Q: The target is a bacterial polymerase beta nucleotidyltransferase domain-containing protein, and the design is a 75-residue minibinder.

Target: MNRSNAYRSLIQSLVSKYDGRLKTVVLFGSQARHEARRDSDYDVFVVIDDLPREPLARQRDVRGTLLDILENLPGSISFVAKTPEEVKANLTPLLLDICVDGVCLYGDSFFGEYRRKALAALQQAGLQRRRLGGAWMWVFPQLPTREWELNWEGYYERRG

Starting design: MSERVSLSIVVDGVEYTVDGELDPSAGEYNARIAIERLDTGERYEPLAGIPADRVPDSDEDALELFARDIAEALQ

In silico complex, binder last:
Amino acid sequence: MNRSNAYRSLIQSLVSKYDGRLKTVVLFGSQARHEARRDSDYDVFVVIDDLPREPLARQRDVRGTLLDILENLPGSISFVAKTPEEVKANLTPLLLDICVDGVCLYGDSFFGEYRRKALAALQQAGLQRRRLGGAWMWVFPQLPTREWELNWEGYYERRG
Amino acid sequence: MSERVSLSIVVDGVEYTVDGELDPSAGEYNARIAIERLDTGERYEPLAGIPADRVPDSDEDALELFARDIAEALQ
Repeated sequence: MNRSNAYRSLIQSLVSKYDGRLKTVVLFGSQARHEARRDSDYDVFVVIDDLPREPLARQRDVRGTLLDILENLPGSISFVAKTPEEVKANLTPLLLDICVDGVCLYGDSFFGEYRRKALAALQQAGLQRRRLGGAWMWVFPQLPTREWELNWEGYYERRG
Repeated sequence: MSERVSLSIVVDGVEYTVDGELDPSAGEYNARIAIERLDTGERYEPLAGIPADRVPDSDEDALELFARDIAEALQ
């Protein structure tokens, strides 16, 4: 199996279907961290304009272009698919993982902007990455004493 | 739409209380978690997220998924 050819084929298929709607494709999870077992899933984050809002329709839309490619991988592909507006709206713990661990396969300019913002927000918040069981999680070394928010612009404490 | 969920789990004979604030987002399942090991009082409050297609059918099952990983680390 040649993973480099599979990634190239994945990108070619996505570009063919979505063209200018495709903003970025990022490998994340255990494959991106080089922690994968032989049959581990491939976690792929995509940002695409104008995706269906209903989750099942969205998955069918994205996965429908990729059936031939899936047979070339030892594991299945798990997609997290968002629109640019959905990314901009929230900085989530999963997006923090993607920005820290992710390997950008397409759209470096788009992803690089969000990666920079996520890293700055993490530093401002003082969040640390900890391995808890089989998973990586984000922890405050000292818990905030007030309500707080983390977004793409940084870390903020709210009046209680 | 965040949801609050509470449950108890037992891992290797040790009971933990778990409270989660769960926030589904497009393609993600995100959580703010508070977990306490009852025999020692040791407590963690991590933030976690996983792809939505890996989440069990209920909020309780999703919280338990995160909590078991944390509890194994706390033993």

How does the design sit on the target?

A: Its fourth strand lies across the site, with binder L47 pairing backbones with target W138. From the third strand, binder E28, N30 and R32 reach target K82, T92 to L94, and W148. Binder loop residue R54 meets target D41 and D43, while the binder's helix rests near target L132 and M137. These structures and all effects on binding are computed estimates, with no experimental test behind them.

Q: What happens in the first round, with binder substitution L47A?

A: It is predicted to destabilize the complex severely. Leucine nestles among target P93, L127, W138 and W148, whereas the alanine variant has no reliable placement. A lone methyl group probably leaves too much of that hydrophobic pocket empty. The starting design remains the current lead.

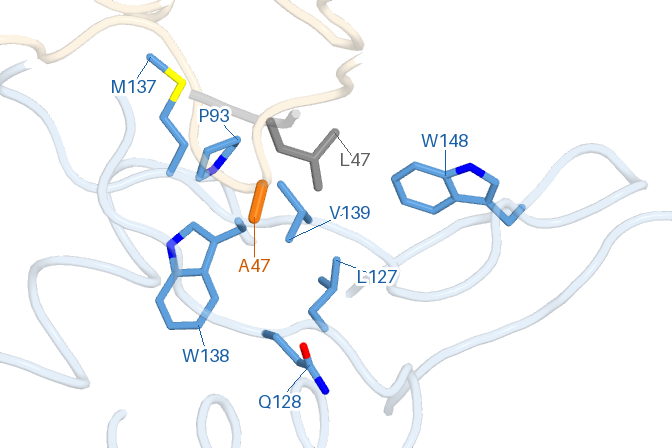
L47A laid onto the earlier pose, with the old side chain gray, the new one orange and target residues, including P93, L127, W138 and W148, blue. Only one of the repeated predictions is pictured each time, with dashes for its possible hydrogen bonds; the text counts only contacts that most of the models share.

Q: And A73W, in the helix?

A: The predicted effect is neutral. Both alanine and tryptophan touch target L132, and the large ring finds no additional partner, so alanine stays.

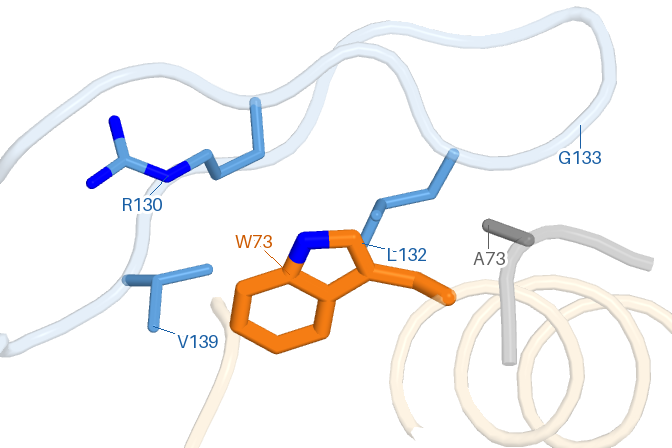
A73W beside target R130, L132, G133 and V139.

Q: What does R54Y do in the loop?

A: It is expected to reduce affinity. Arginine forms salt bridges with target D41 and D43, while uncharged tyrosine makes no lasting contact. Binder D53 also ends up near target D41, suggesting repulsion between like charges, and some contacts with target K82 and V80 disappear. Arginine is retained.

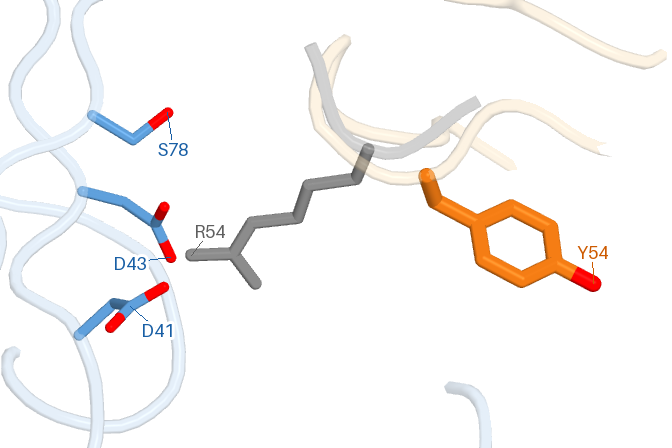
R54Y with target D41, D43 and S78.

Q: How about E28R, on the third strand?

A: The predicted effect is strongly negative, and it is dropped. Glutamate forms a salt bridge with target K82, hydrogen bonds to target T92 and touches target L94. With arginine, the binder's placement becomes uncertain. A likely cause is that a positive side chain now faces the positive lysine.

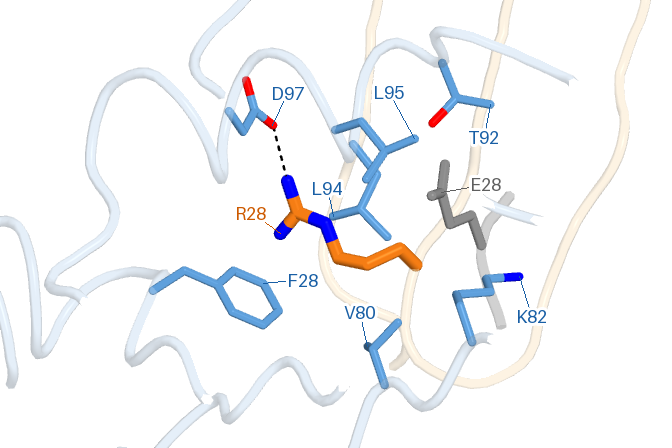
E28R among target V80, K82, T92 and L94.

Q: What comes of N30V, on the same strand?

A: Valine is predicted to destabilize the complex. Like asparagine, it touches target T92 and P93, but its side chain cannot hydrogen bond to the backbone of target L94, which may explain the loss. Elsewhere, a contact with target E86 appears, while packing against target K82 and F28 diminishes. Asparagine stays.

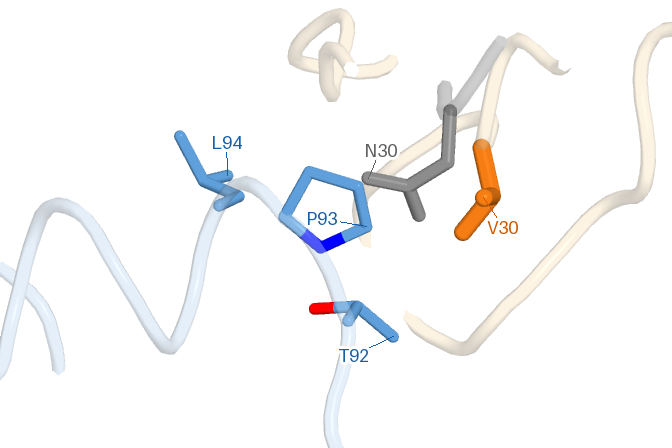
N30V next to target T92, P93 and L94.

Q: And G49F, on the fourth strand?

A: This substitution is expected to reduce affinity. Glycine only grazes target P93, L94 and D97, and phenylalanine lies against all three. However, binder A26 loses its hydrogen bond to target K82, and binder E28 loses its own to target T92. The ring may gain its contacts by nudging neighbors out of position. Glycine is kept.

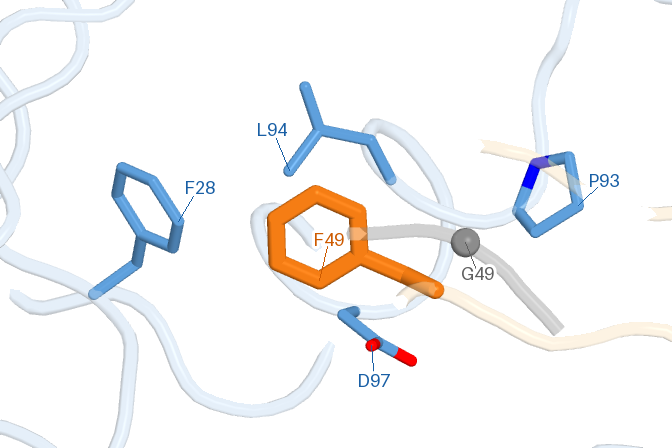
G49F with target F28, P93, L94 and D97.

Q: What about R32L, back on the third strand?

A: It is predicted to destabilize the complex greatly, so the current lead stands. Arginine lies against target W148, whereas leucine has no stable partner and the binder adopts a different pose. Arginine's reach and the attraction of its charge to an aromatic ring may help set the orientation.

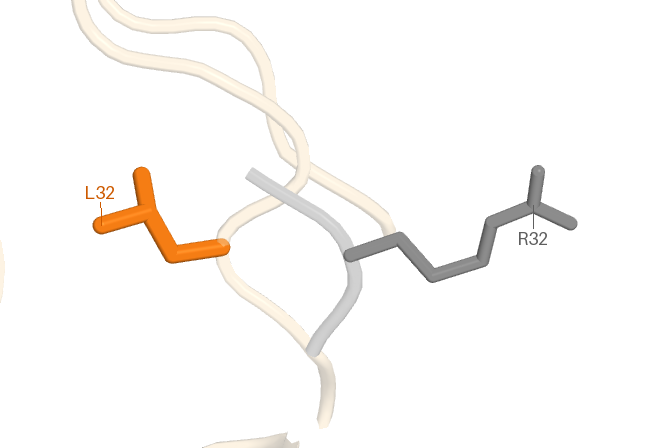
R32L with the old binder laid onto the new pose and no target residue close enough to draw.

Q: How does P46V fare on the fourth strand?

A: The predicted effect is positive, and this variant becomes the current lead. Proline touches target L132 and M137; valine touches target M137 and V139. Next door, binder E45 leaves target L143, pairs backbones with target F140 and hydrogen bonds to target W148. Valine favors extended strands, while proline constrains the backbone, so the substitution plausibly lets the strand align more fully with the target.

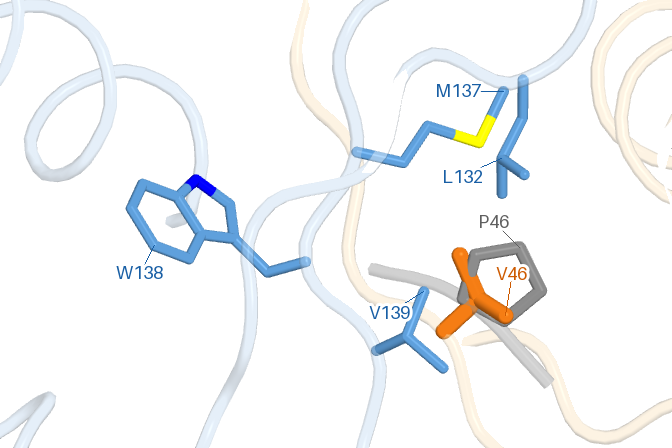
P46V alongside target L132, M137, W138 and V139.

Q: With that carried forward, what does L47R do?

A: It is expected to reduce affinity sharply. Leucine's fit among target P93, L127, W138 and W148 gives way to a complex with no dependable pose. Burying a charge there is probably costly. Together with the alanine result, this suggests that the pocket needs both bulk and hydrophobicity, and leucine remains.

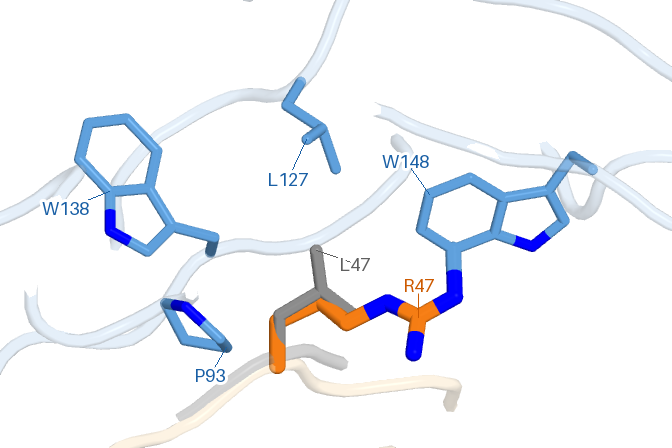
L47R amid target P93, L127, W138 and W148.

Q: What is the outcome for N30Y?

A: The predicted effect is strongly negative. Tyrosine still meets target T92 and P93 but lacks the hydrogen bond to target L94. Binder S25 also loses its bond to target K82, and binder P51 leaves target F28. New contacts with target W148 and L143 apparently cannot compensate, and the substitution is discarded.

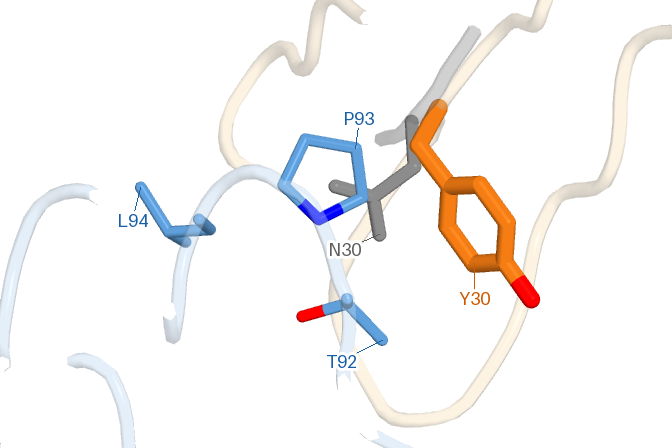
N30Y beside target T92, P93 and L94.

Q: And N30Q?

A: Glutamine is predicted to destabilize the complex markedly and is also set aside. It keeps the contacts with target T92 and P93, yet misses the backbone of target L94 despite carrying the same amide as asparagine. Its extra methylene probably misplaces that group. As with tyrosine, contacts with target K82 and F28 are lost.

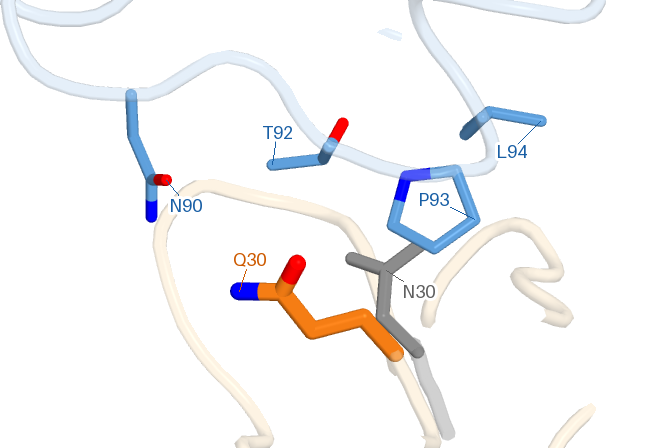
N30Q near target N90, T92, P93 and L94.

Q: What does the round with R54I show?

A: Isoleucine is expected to reduce affinity. In the current lead, arginine forms a salt bridge with target D43, and isoleucine puts no steady contact in its place. Both uncharged replacements point to a preference for positive charge beside this acidic patch, so arginine stays.

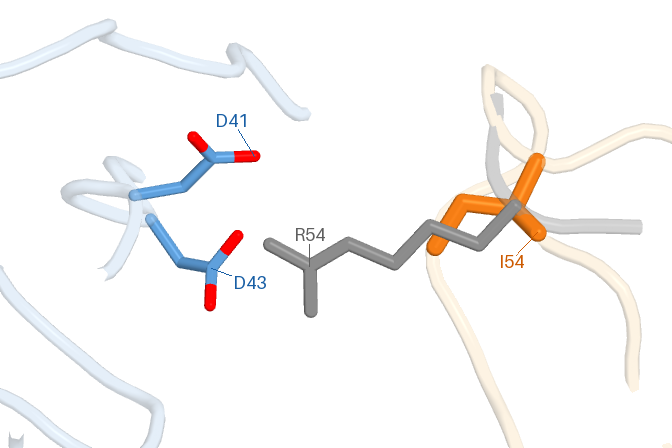
R54I with target D41 and D43.

Q: How about Y44M, on the fourth strand?

A: It is predicted to stabilize the complex and joins P46V in the current lead. Tyrosine merely brushes target L143, while methionine settles against target V139, perhaps because a flexible nonpolar chain fits there more easily than a rigid ring. Other contacts are redistributed: binder V46 leaves target V139, and binder D69 replaces binder A73 against target L132.

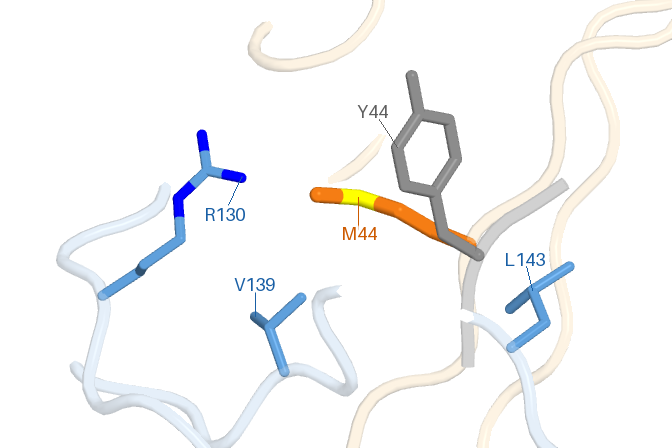
Y44M near target R130, V139 and L143.

Q: What follows from N30T?

A: A large reduction in affinity is expected. Threonine retains contact with target P93 but loses target T92 and the hydrogen bond to target L94. Its hydroxyl sits closer to the binder's backbone than asparagine's amide and may simply not reach. The current lead is unchanged.

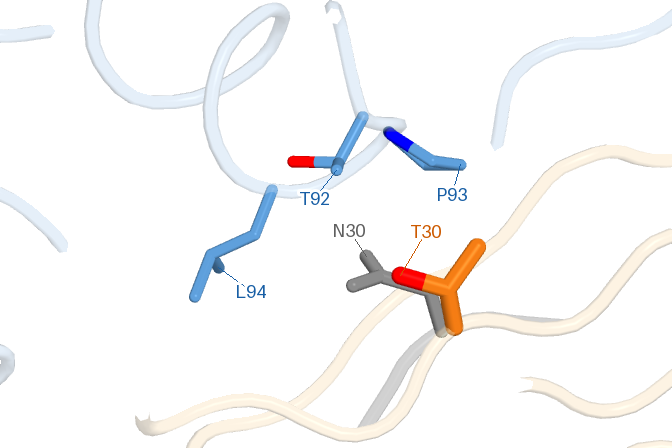
N30T alongside target T92, P93 and L94.

Q: And D69M, in the helix?

A: Predicted affinity is essentially unchanged. Aspartate touches target L132 and G133, while methionine touches target G133 and M137. That looks like an even trade between hydrophobic neighbors, and it is not carried forward.

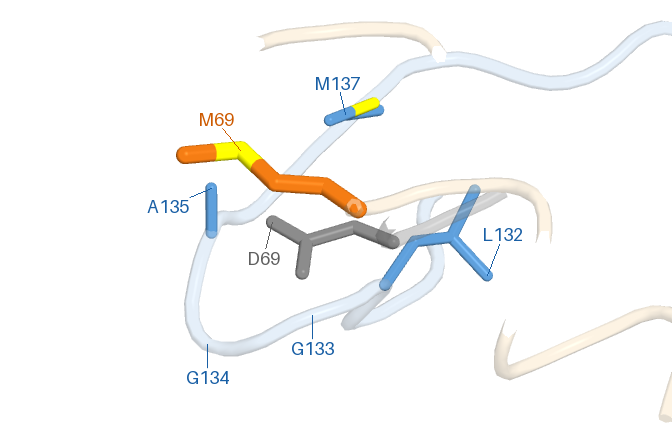
D69M beside target L132, G133 and M137.

Q: What does N30K do?

A: The predicted effect is negative by a wide margin. Lysine stays against target T92 and P93 and hydrogen bonds to target N90 instead of the backbone of target L94. Contacts elsewhere with target F28 and L132 drop away. A hydrogen bond to a different partner appears to be no substitute, so asparagine is retained.

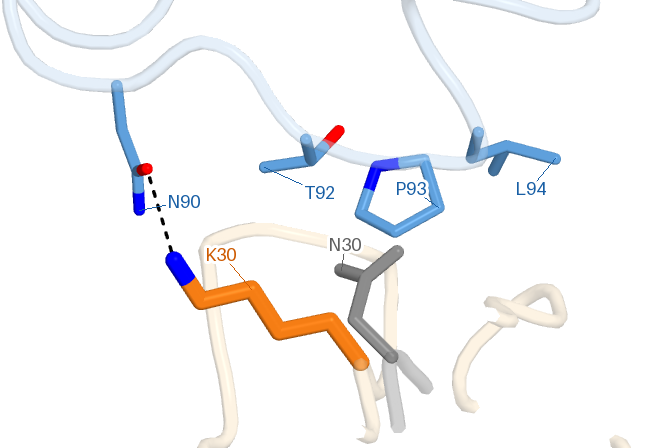
N30K with target N90, T92, P93 and L94.

Q: And N30M?

A: Methionine is predicted to destabilize the complex strongly and is not kept. It preserves the packing against target T92 and P93, and the only contact lost is the hydrogen bond to target L94. That makes it the clearest sign that this bond matters.

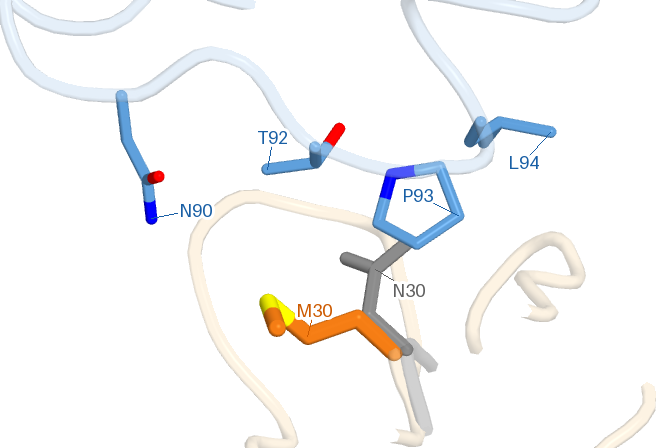
N30M next to target N90, T92, P93 and L94.

Q: What happens with A48I, on the fourth strand?

A: It is expected to enhance affinity and enters the current lead. Both side chains touch target M137, though the larger isoleucine may cover it better. Binder V46 regains target V139, binder A26 reaches target P55, and binder E28 shifts its packing from target K82 and T92 to target V80, giving up a hydrogen bond. These mixed changes do not single out one cause.

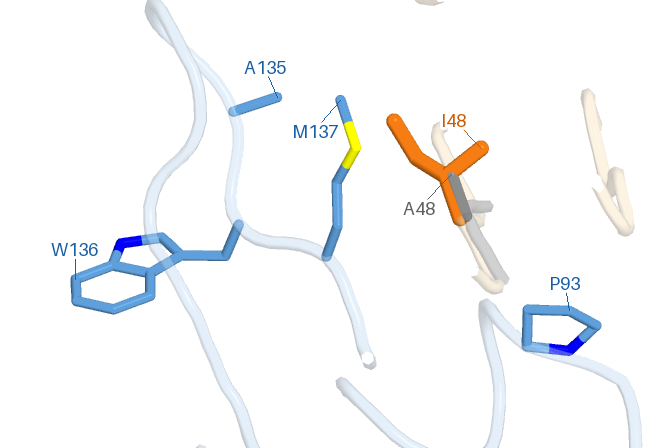
A48I among target P93, A135, W136 and M137.

Q: Which design comes out best overall?

A: The one combining Y44M, P46V and A48I, all on the fourth strand. Together they are predicted to stabilize the complex greatly relative to the start, and the interface is modeled with confidence.

Final design: MSERVSLSIVVDGVEYTVDGELDPSAGEYNARIAIERLDTGERMEVLIGIPADRVPDSDEDALELFARDIAEALQ

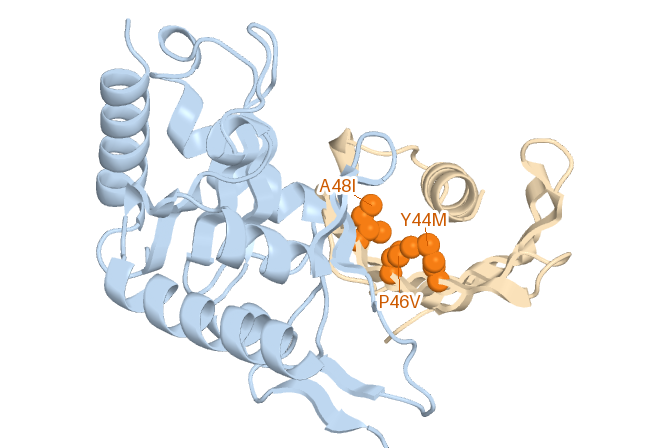
The whole final complex, with the target pale blue, the binder pale orange and the side chains of Y44M, P46V and A48I as orange spheres.

Q: What does this target want from a binder?

A: The predictions favor a strand that pairs backbones with target W138 and F140, anchored by binder L47 in the hydrophobic pocket. Around that anchor they favor nonpolar side chains facing target M137 and V139: flexible methionine at binder position 44, and branched valine and isoleucine at 46 and 48.

They also favor precisely placed polar groups. Binder N30 bonds to the backbone of target L94 as none of its tried replacements does, binder E28 complements target K82, binder R54 complements target D41 and D43, and binder R32 lies against target W148.

On the binder, the predictions argue against shrinking or charging L47, replacing N30, reversing the charge of E28, making R32 or R54 uncharged, or putting a bulky ring at G49. Helix positions 69 and 73 tolerate the larger hydrophobic side chains tried, but with no predicted gain.